Q: What is the target?

A: It is precorrin-2 dehydrogenase from Paenibacillus, possibly just one domain of it.

Q: The target sequence is MVIGGGQVAERKIRGLLEVQAQVIAISPFFTPQIEKWIEEAVIEGHRREYVYGDLTADTTLVFAATAKTEVNESIGLDARKLGLLVNVAHASELSNFVNPSTMRRGKLIVAVSTSGASPEVAKRITSELEEQYGDEYEVYLDVLHRLRLMVQERVLDASQRRQLMKRMLHTDWLDQIRRGTTTPWLTEAYLHAWIDEQMVAIEHDSGLRER

The starting design, a 77-residue minibinder, is SDDEPDENGIRRRRFVMSIGGYRVAAVAFYRIDDDGLPRMNLFVQVLEPIDPDDEFDPDLVPNIVMLAYARAYKALQ

The predicted pose of the binder on its target:
């Protein structure tokens, strides 16, 4: 449920619609875009002021995004009494959830939340992580994924598969990707040869340990 | 069903959900506070799109994670 009809409410509704959430909006006035969504039956809209009974136990999330701070605080208190998650615009101390800030490098996904203390700090942390974890992680994790599939196909013994995946983590492949762009030594042919070499080493090490 | 609490009273519960056209797996580590509300950490994995013809859109991940958290929070009450 989104309580409010201004630009803040519009941004929240847009994000929820992108993930196919069912949205109910309550406000005496709506932006032209929110009005369009109501007219097209994309969201359910109510052109009135919020009242306590508007929140029910079936409500999953509440966004208090009105222009009136006192109204937003009242919505926050009402939602907490009902055990509902609420985000109060401009009042993180009244919120019990916030959208996390995220970064992505292919299969690497990192989400940062400050639990409503500062969305700006969460964005700052994700920006710093984007600088530390560059595009090389997309290539690296794609290679590791392919290797895992090859190992699963080729190696029947679970203990040997675990040892191969551990040995993979001790490679300098990430550093090599950082220094070079795409490299031919991360091809399927190279990965198969690498598995062959590691399997010989694993059998040799098992023989040494038995001594 | 939930695992029994550990020595610190922490419970574990697994979820499989469909959110925003994505299959989502999650694990909650949680306890119920004095008000009967869950205090939890949720580990979320956004899996492939349910429709195999769809491409993965990473810009949706923050909102998918948000909805997964909300559904888990409500389910643990």
């Amino acid at each position: 449920m989104v309580i409010g009809g201004g630009q803040v409410a519009e941004r929240k509704i847009r994000g929820l619609l992108e993930v196919q959430a069912q949205v109910i909006a309550i406000s005496p006035f709506f932006t032209p875009q929110i009005e369009k969504w109501i007219e097209e039956a994309v969201i359910e809209g109510h052109r009135r002021e919020y009242v306590y009974g508007d929140l029910t136990a079936d409500t999953t999330l509440v966004f208090a995004a009105t222009a009136k701070t006192e109204v937003n605080e009242s919505i926050g208190l009402d939602a907490r009494k009902l055990g509902l998650l609420v985000n109060v615009a401009h009042a993180s101390e009244l919120s019990n959830f916030v959208n996390p800030s995220t970064m992505r490098r292919g299969k690497l996904i990192v989400a940062v939340s400050t639990s409503g203390a500062s969305p700006e700090v969460a964005k700052r942390i994700t920006s710093e992580l984007e600088e530390q974890y560059g595009d090389e992680y997309e290539v690296y994790l794609d290679v590791l994924h392919r290797l895992r599939l090859m190992v699963q196909e080729r190696v029947l013994d679970a203990s040997q598969r675990r040892q191969l995946m551990k040995r993979m983590l001790h490679t300098d492949w990430l550093d090599q990707i950082r220094r070079g762009t795409t490299t031919p030594w991360l091809t399927e042919a190279y990965l198969h040869a690498w598995i062959d070499e590691q399997m010989v080493a694993i059998e040799h090490d098992s023989g040494l340990r038995e001594r | 069903s939930d695992d029994e609490p550990d020595e610190n009273g922490i419970r574990r519960r697994r979820f499989v959900m469909s959110i925003g056209g994505y299959r989502v797996a999650a694990v909650a580590f949680y306890r119920i506070d004095d008000d009967g509300l869950p205090r939890m950490n949720l580990f979320v994995q956004v899996l492939e799109p349910i429709d195999p013809d769809d491409e993965f859109d990473p810009d949706l991940v923050p909102n998918i994670v948000m909805l997964a958290y909300a559904r888990a929070y409500k389910a643990l009450q």

Where is the site?

A: It spans target residues 102 to 115, largely strand, plus nearby helices, strands and loops. All structures and effects described here come from computation, and none from experiment.

Q: What happens with Met66 to Phe and Tyr69 to Leu, in the binder's helix?

A: This variant ranks lower than the start. Neither design has a reliable pose, so contacts cannot explain the difference. The start remains the running best.

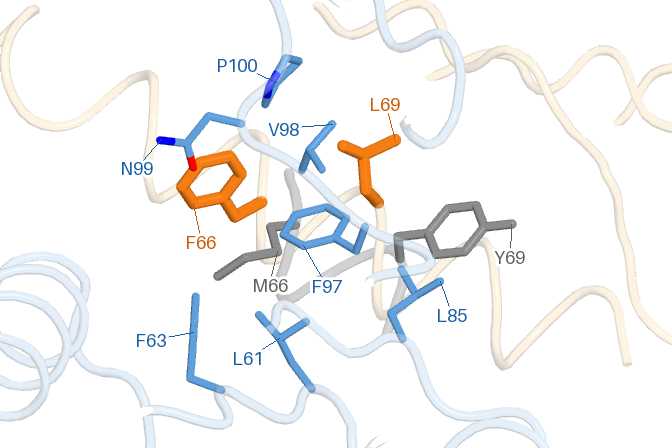
Met66 to Phe and Tyr69 to Leu near target Leu61, Phe63 and Phe97, with old side chains gray, new ones orange and target residues blue. Each close-up shows one of several predicted models, with close polar atoms joined by dashes; the text follows the consensus of the predictions, so the two can differ.

Q: What about Gln45 to Leu in the binder's third strand, with Pro58 to Lys in its helix?

A: Predicted affinity increases greatly, and both join the running best. A confident pose emerges, with the third strand pairing along the target's strand. Leu45 forms a backbone hydrogen bond with target Ile109 and packs against it, while Lys58 only grazes target Arg104. Matching two nonpolar side chains plausibly helps, though the substitutions are not separated.

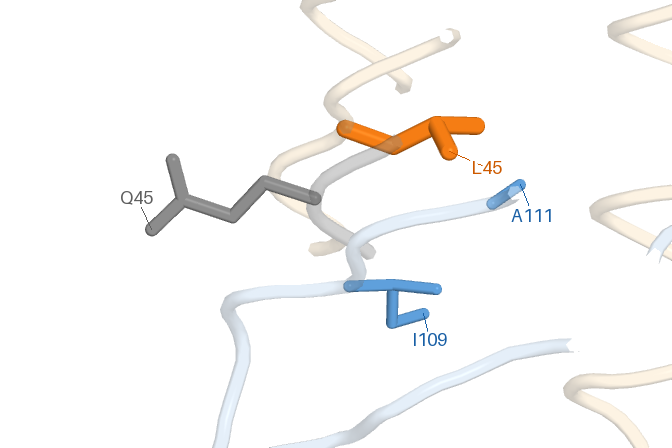
Gln45 to Leu beside target Ile109 and Ala111, with the old binder overlaid on the new pose.

Q: And Val46 to Trp, in that strand?

A: The variant is far less likely to bind, by the model. Val46 only brushes target Lys107 and Leu108, and with Trp no dependable pose remains. The large ring may be hard to accommodate in this design. Val stays.

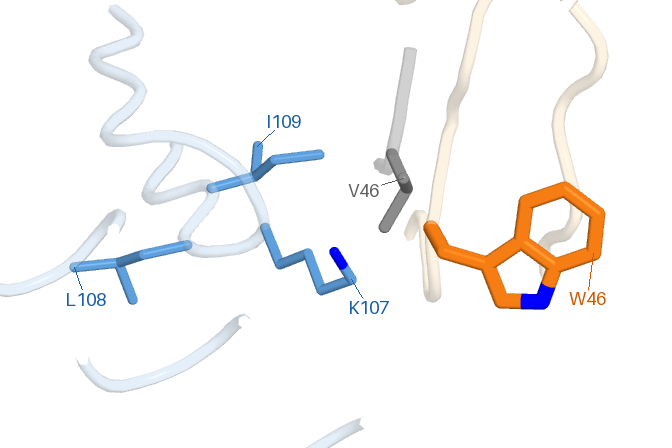
Val46 to Trp with target Lys107, Leu108 and Ile109.

Q: How do Phe43 to Tyr and Leu45 to Gln fare?

A: They rank far lower and are dropped. The binder shifts, and these positions lose their backbone bonds to target Ala111 and Ile109. The bonds from binder Asn41 and Leu47 go too. Both substitutions add polarity, which may unsettle the strand pairing.

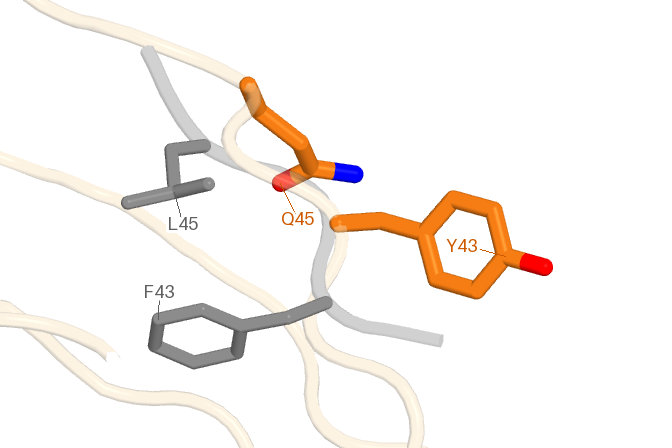
Leu45 to Gln and Phe43 to Tyr, with the old binder overlaid on the new pose.

Q: What of Val44 to Phe in the strand and Val61 to Ile in the helix?

A: They are predicted to weaken binding greatly, so both valines stay. Position 44 loses its light touch on target Leu108 and Ile109. Position 61 keeps target Ile109 but leaves Arg104, and binder Glu48 loses its salt bridge to target Lys107. Extra bulk at either position may be responsible.

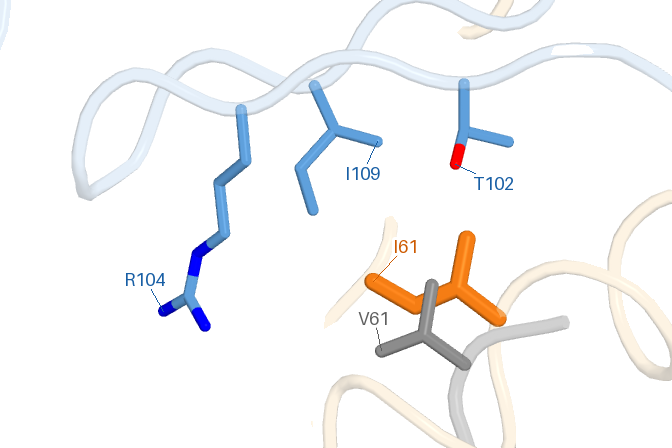
Val61 to Ile with target Thr102, Arg104 and Ile109.

Q: And Asn63 to Met with Met66 to Phe?

A: Predicted affinity decreases sharply, and neither is kept. Asn63 hydrogen-bonds to the backbone of target Gly15, while Met66 nestles among target Leu16, Leu61, Phe63 and Phe97. The variant has no convincing pose. Met cannot donate Asn's hydrogen bond, and rigid Phe may fit worse than flexible Met.

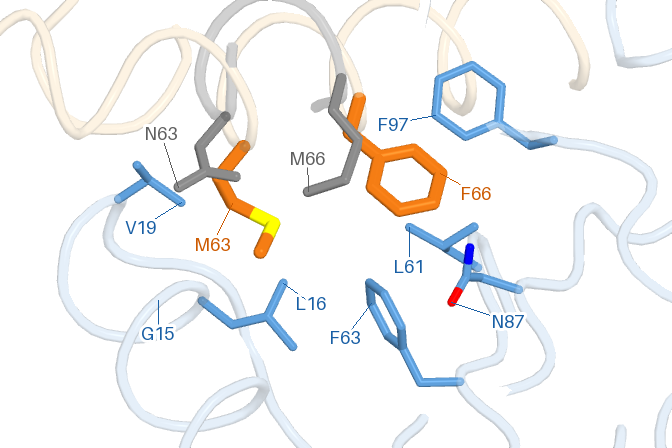
Asn63 to Met and Met66 to Phe near target Gly15, Leu16, Val19 and Phe97.

Q: What do Asn41 to Ile in the strand and Tyr69 to Phe do?

A: The variant ranks lower and is set aside. Ile41 keeps the backbone pairing with target Ser113 but lacks Asn's additional hydrogen bond. Phe69 packs like Tyr against target Leu85, Phe97, Pro100 and Ser113, but has no hydroxyl to bond with Ser113. Either loss could matter.

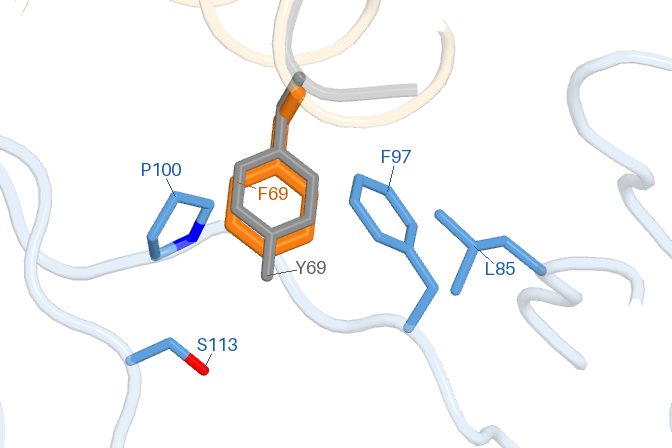
Tyr69 to Phe with target Leu85, Phe97, Pro100 and Ser113.

Q: What about Tyr69 to Trp?

A: It is predicted to strengthen binding and enters the running best. Trp gives up the hydrogen bond to target Ser113 and contact with Leu85, but reaches Ala111 while still covering Phe97, Pro100 and Ser113. Binder Leu60 and Leu67 also settle against target Val19. The broader ring seems to compensate for the lost bond.

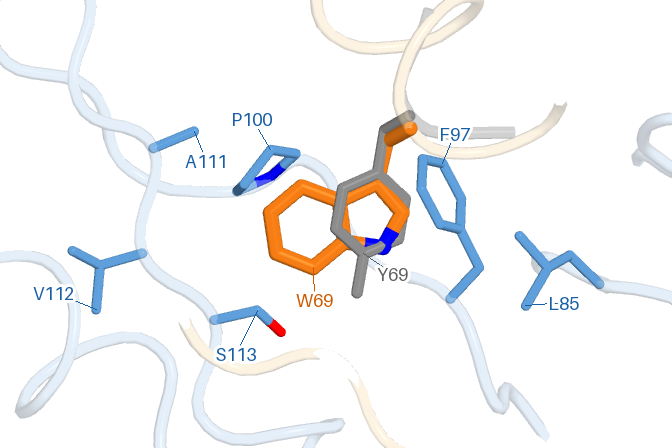
Tyr69 to Trp with target Leu85, Phe97, Pro100, Ala111 and Ser113.

Q: And Lys74 to Arg, further along the helix?

A: Predicted affinity is essentially unchanged, so Lys stays. Lys hydrogen-bonds to the backbone of target Ala57, Asp58 and Thr59, whereas Arg reaches only Ala57. Either positive side chain appears adequate beside this loop.

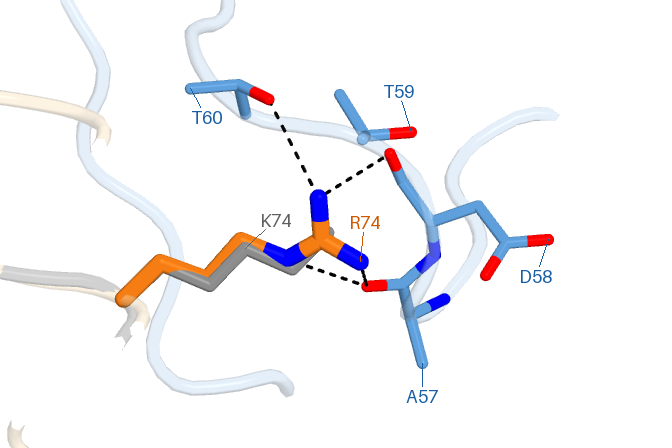
Lys74 to Arg beside target Ala57, Asp58 and Thr59.

Q: How does Ile64 to Met, also in the helix, compare?

A: It ranks about the same, and Ile is retained. Both rest against target Val19, a nonpolar contact that either can apparently supply.

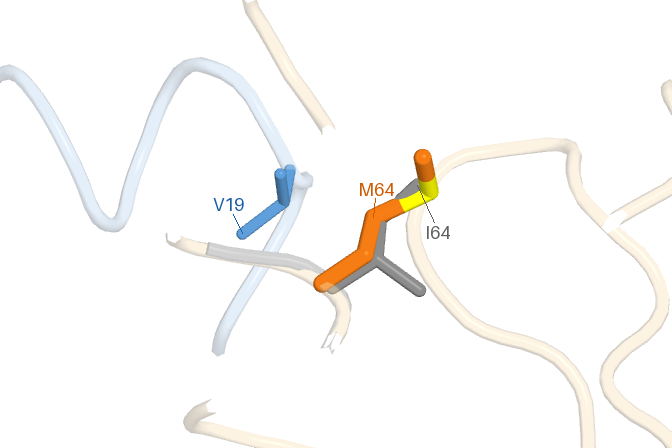
Ile64 to Met beside target Val19.

Q: What happens with Gly20 to Trp, in a binder loop, and Met66 to Tyr?

A: The model makes this variant much less likely to bind, and it is discarded. Gly20's backbone bond to target Val19 disappears. Tyr66 contacts target Val19, Phe97 and Pro100, leaving Met's partners Leu16, Leu61 and Phe63. The loop may need glycine's flexibility, or the hydrophobic patch may suit Tyr poorly.

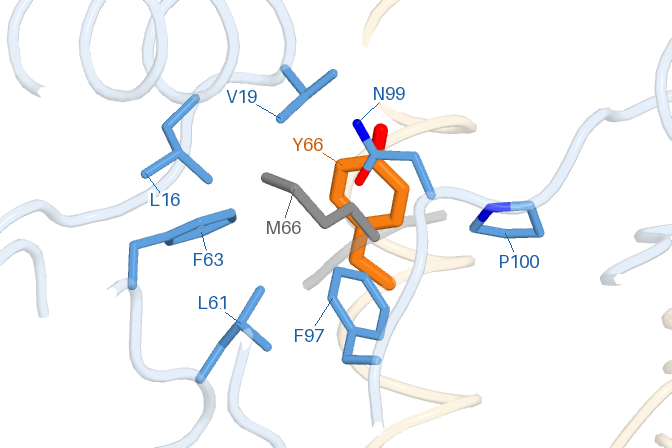
Met66 to Tyr with target Leu16, Val19, Leu61, Phe63, Phe97 and Pro100.

Q: And Leu45 to Glu?

A: Predicted affinity decreases steeply, so Leu stays. The packing and backbone bond with target Ile109 give way to an uncertain pose. This substitution isolates position 45, and suggests that a charge is costly against that nonpolar partner.

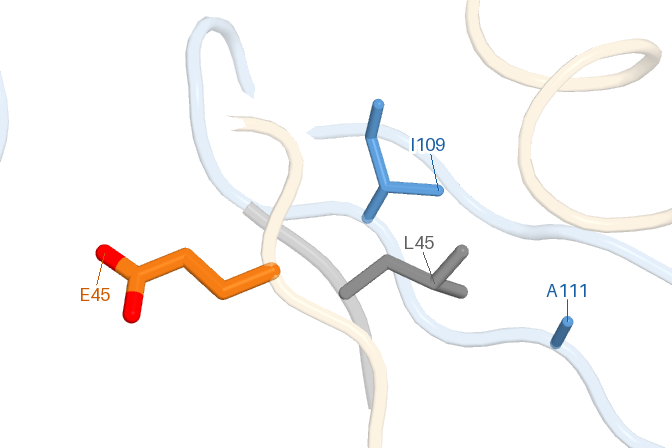
Leu45 to Glu with target Ile109 and Ala111.

Q: What about Phe43 to Leu together with Val46 to Trp?

A: The variant ranks higher, and both pass into the running best. Leu43 preserves the backbone bond to target Ala111. Where Val made only glancing contact, Trp46 packs against target Lys107, Leu108, Leu141 and His145. Binder Val65 also gains target Thr102.

Trp46 ranked far lower earlier, alongside Phe43 and Tyr69. Perhaps the smaller Leu43 lets the binder settle so that the ring fits, but Trp69 is also new since then, so the cause is uncertain.

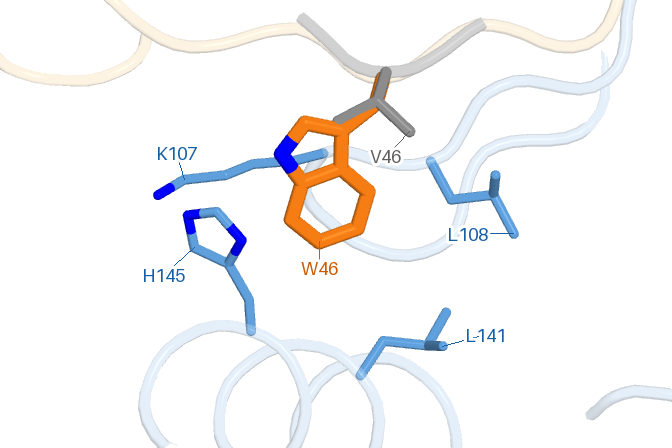
Val46 to Trp with target Lys107, Leu108, Leu141 and His145.

Q: And Leu47 to Ile, next along the strand?

A: It is predicted to weaken binding severely and is not adopted. Leu47 bonds backbone to backbone with target Lys107 and packs on Ile109, whereas Ile yields no trustworthy pose. The two are the same size, so Ile's branching nearer the backbone may spoil the fit.

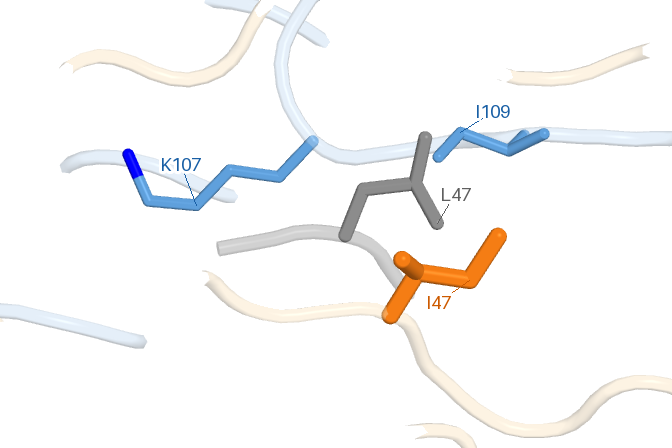
Leu47 to Ile with target Lys107 and Ile109.

Q: How do Leu43 to Gln and Gln77 to Arg, at the binder's end, fare?

A: They rank far lower, leaving the running best unchanged. Arg77 keeps the hydrogen bond to target Gly83's backbone and adds others to Ala57 and Thr59. However, the strand's backbone bonds to target Ile109, Ala111 and Ser113 vanish. Polar Gln43 is the likelier cause, since it lies in that strand.

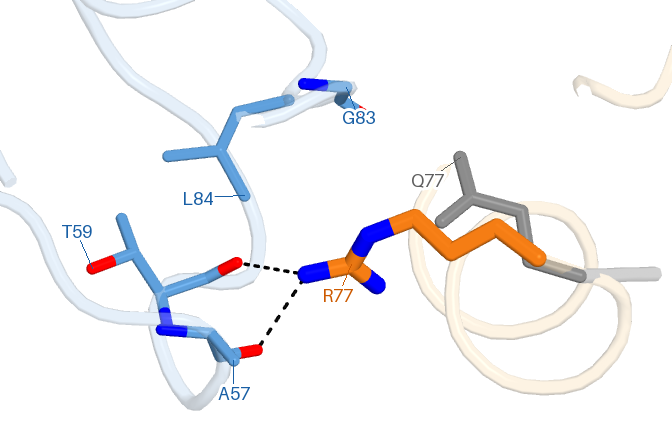
Gln77 to Arg with target Ala57, Thr59 and Gly83.

Q: What of Leu60 to Asp in the helix, with Gln77 to Met?

A: Predicted affinity decreases, and neither is carried forward. Leu60 skims target Glu18 and Val19, while Asp60 packs on Val19, putting a negative charge near nonpolar and acidic neighbours. Met77 loses the hydrogen bond to target Gly83. Either change could contribute.

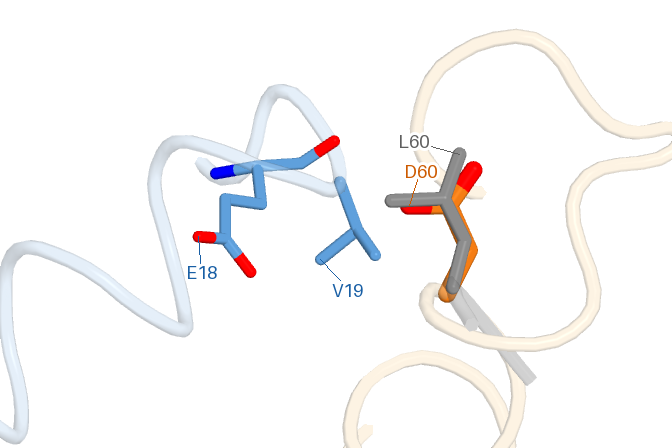
Leu60 to Asp beside target Glu18 and Val19.

Q: And Phe56 to Ala, in a loop, with Leu67 to Trp in the helix?

A: The variant is about as likely to bind, by the model, and is not kept. Ala56 loses Phe's packing on target Arg104 and Lys107. Trp67 retains target Val19 and Ala21 and adds Leu16, Thr60 and Leu61. A loss and a gain may cancel.

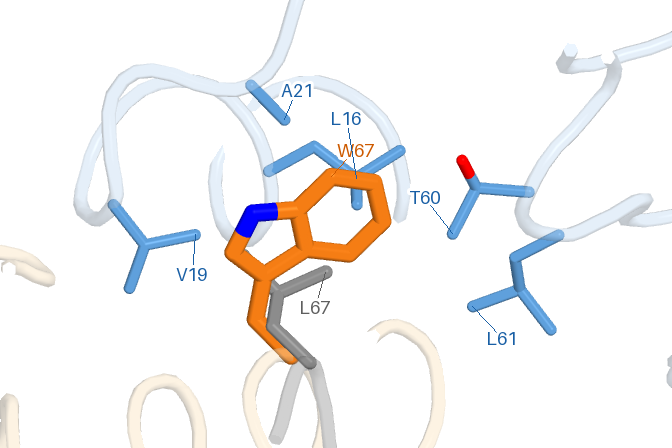
Leu67 to Trp with target Leu16, Val19, Ala21, Thr60 and Leu61.

Q: Which design is best overall?

A: The one with Phe43 to Leu, Gln45 to Leu, Val46 to Trp, Pro58 to Lys and Tyr69 to Trp. It ranks far higher than the start and has a confident predicted interface.

Its sequence is SDDEPDENGIRRRRFVMSIGGYRVAAVAFYRIDDDGLPRMNLLVLWLEPIDPDDEFDKDLVPNIVMLAWARAYKALQ

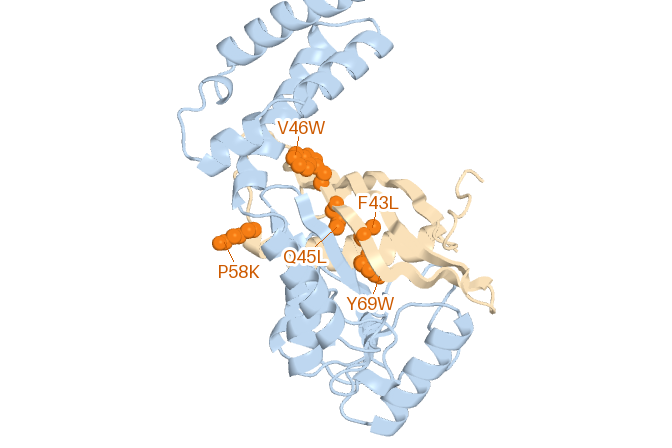
The final complex, with the target pale blue, the binder pale orange and side chains differing from the start as orange spheres.

Q: What does this target want from a binder?

A: The predictions favor a strand whose residues 41, 43, 45 and 47 pair with the backbone of target Ser113, Ala111, Ile109 and Lys107. They favor Asn at 41 and Leu at the other three, with the clearest evidence at 45 and 47. Trp46 can reach target Leu141 and His145, but is favored only in the design that also has Leu43 and Trp69.

Alongside, they favor a helix covering nonpolar target surface: compact Val61 on Ile109, flexible Met66 by Leu16 and Leu61, and broad Trp69 over Phe97 and Pro100. Binder Gly20, Asn63, Lys74 and Gln77 add hydrogen bonds to the target's backbone, and positions 64 and 74 tolerate similar replacements.

The predictions argue most directly against Glu at 45 and Ile at 47. Polar side chains at 43, extra bulk at 20, 44 or 61, Asp at 60 and aromatic rings at 66 also look unfavorable, though each appears only alongside another substitution.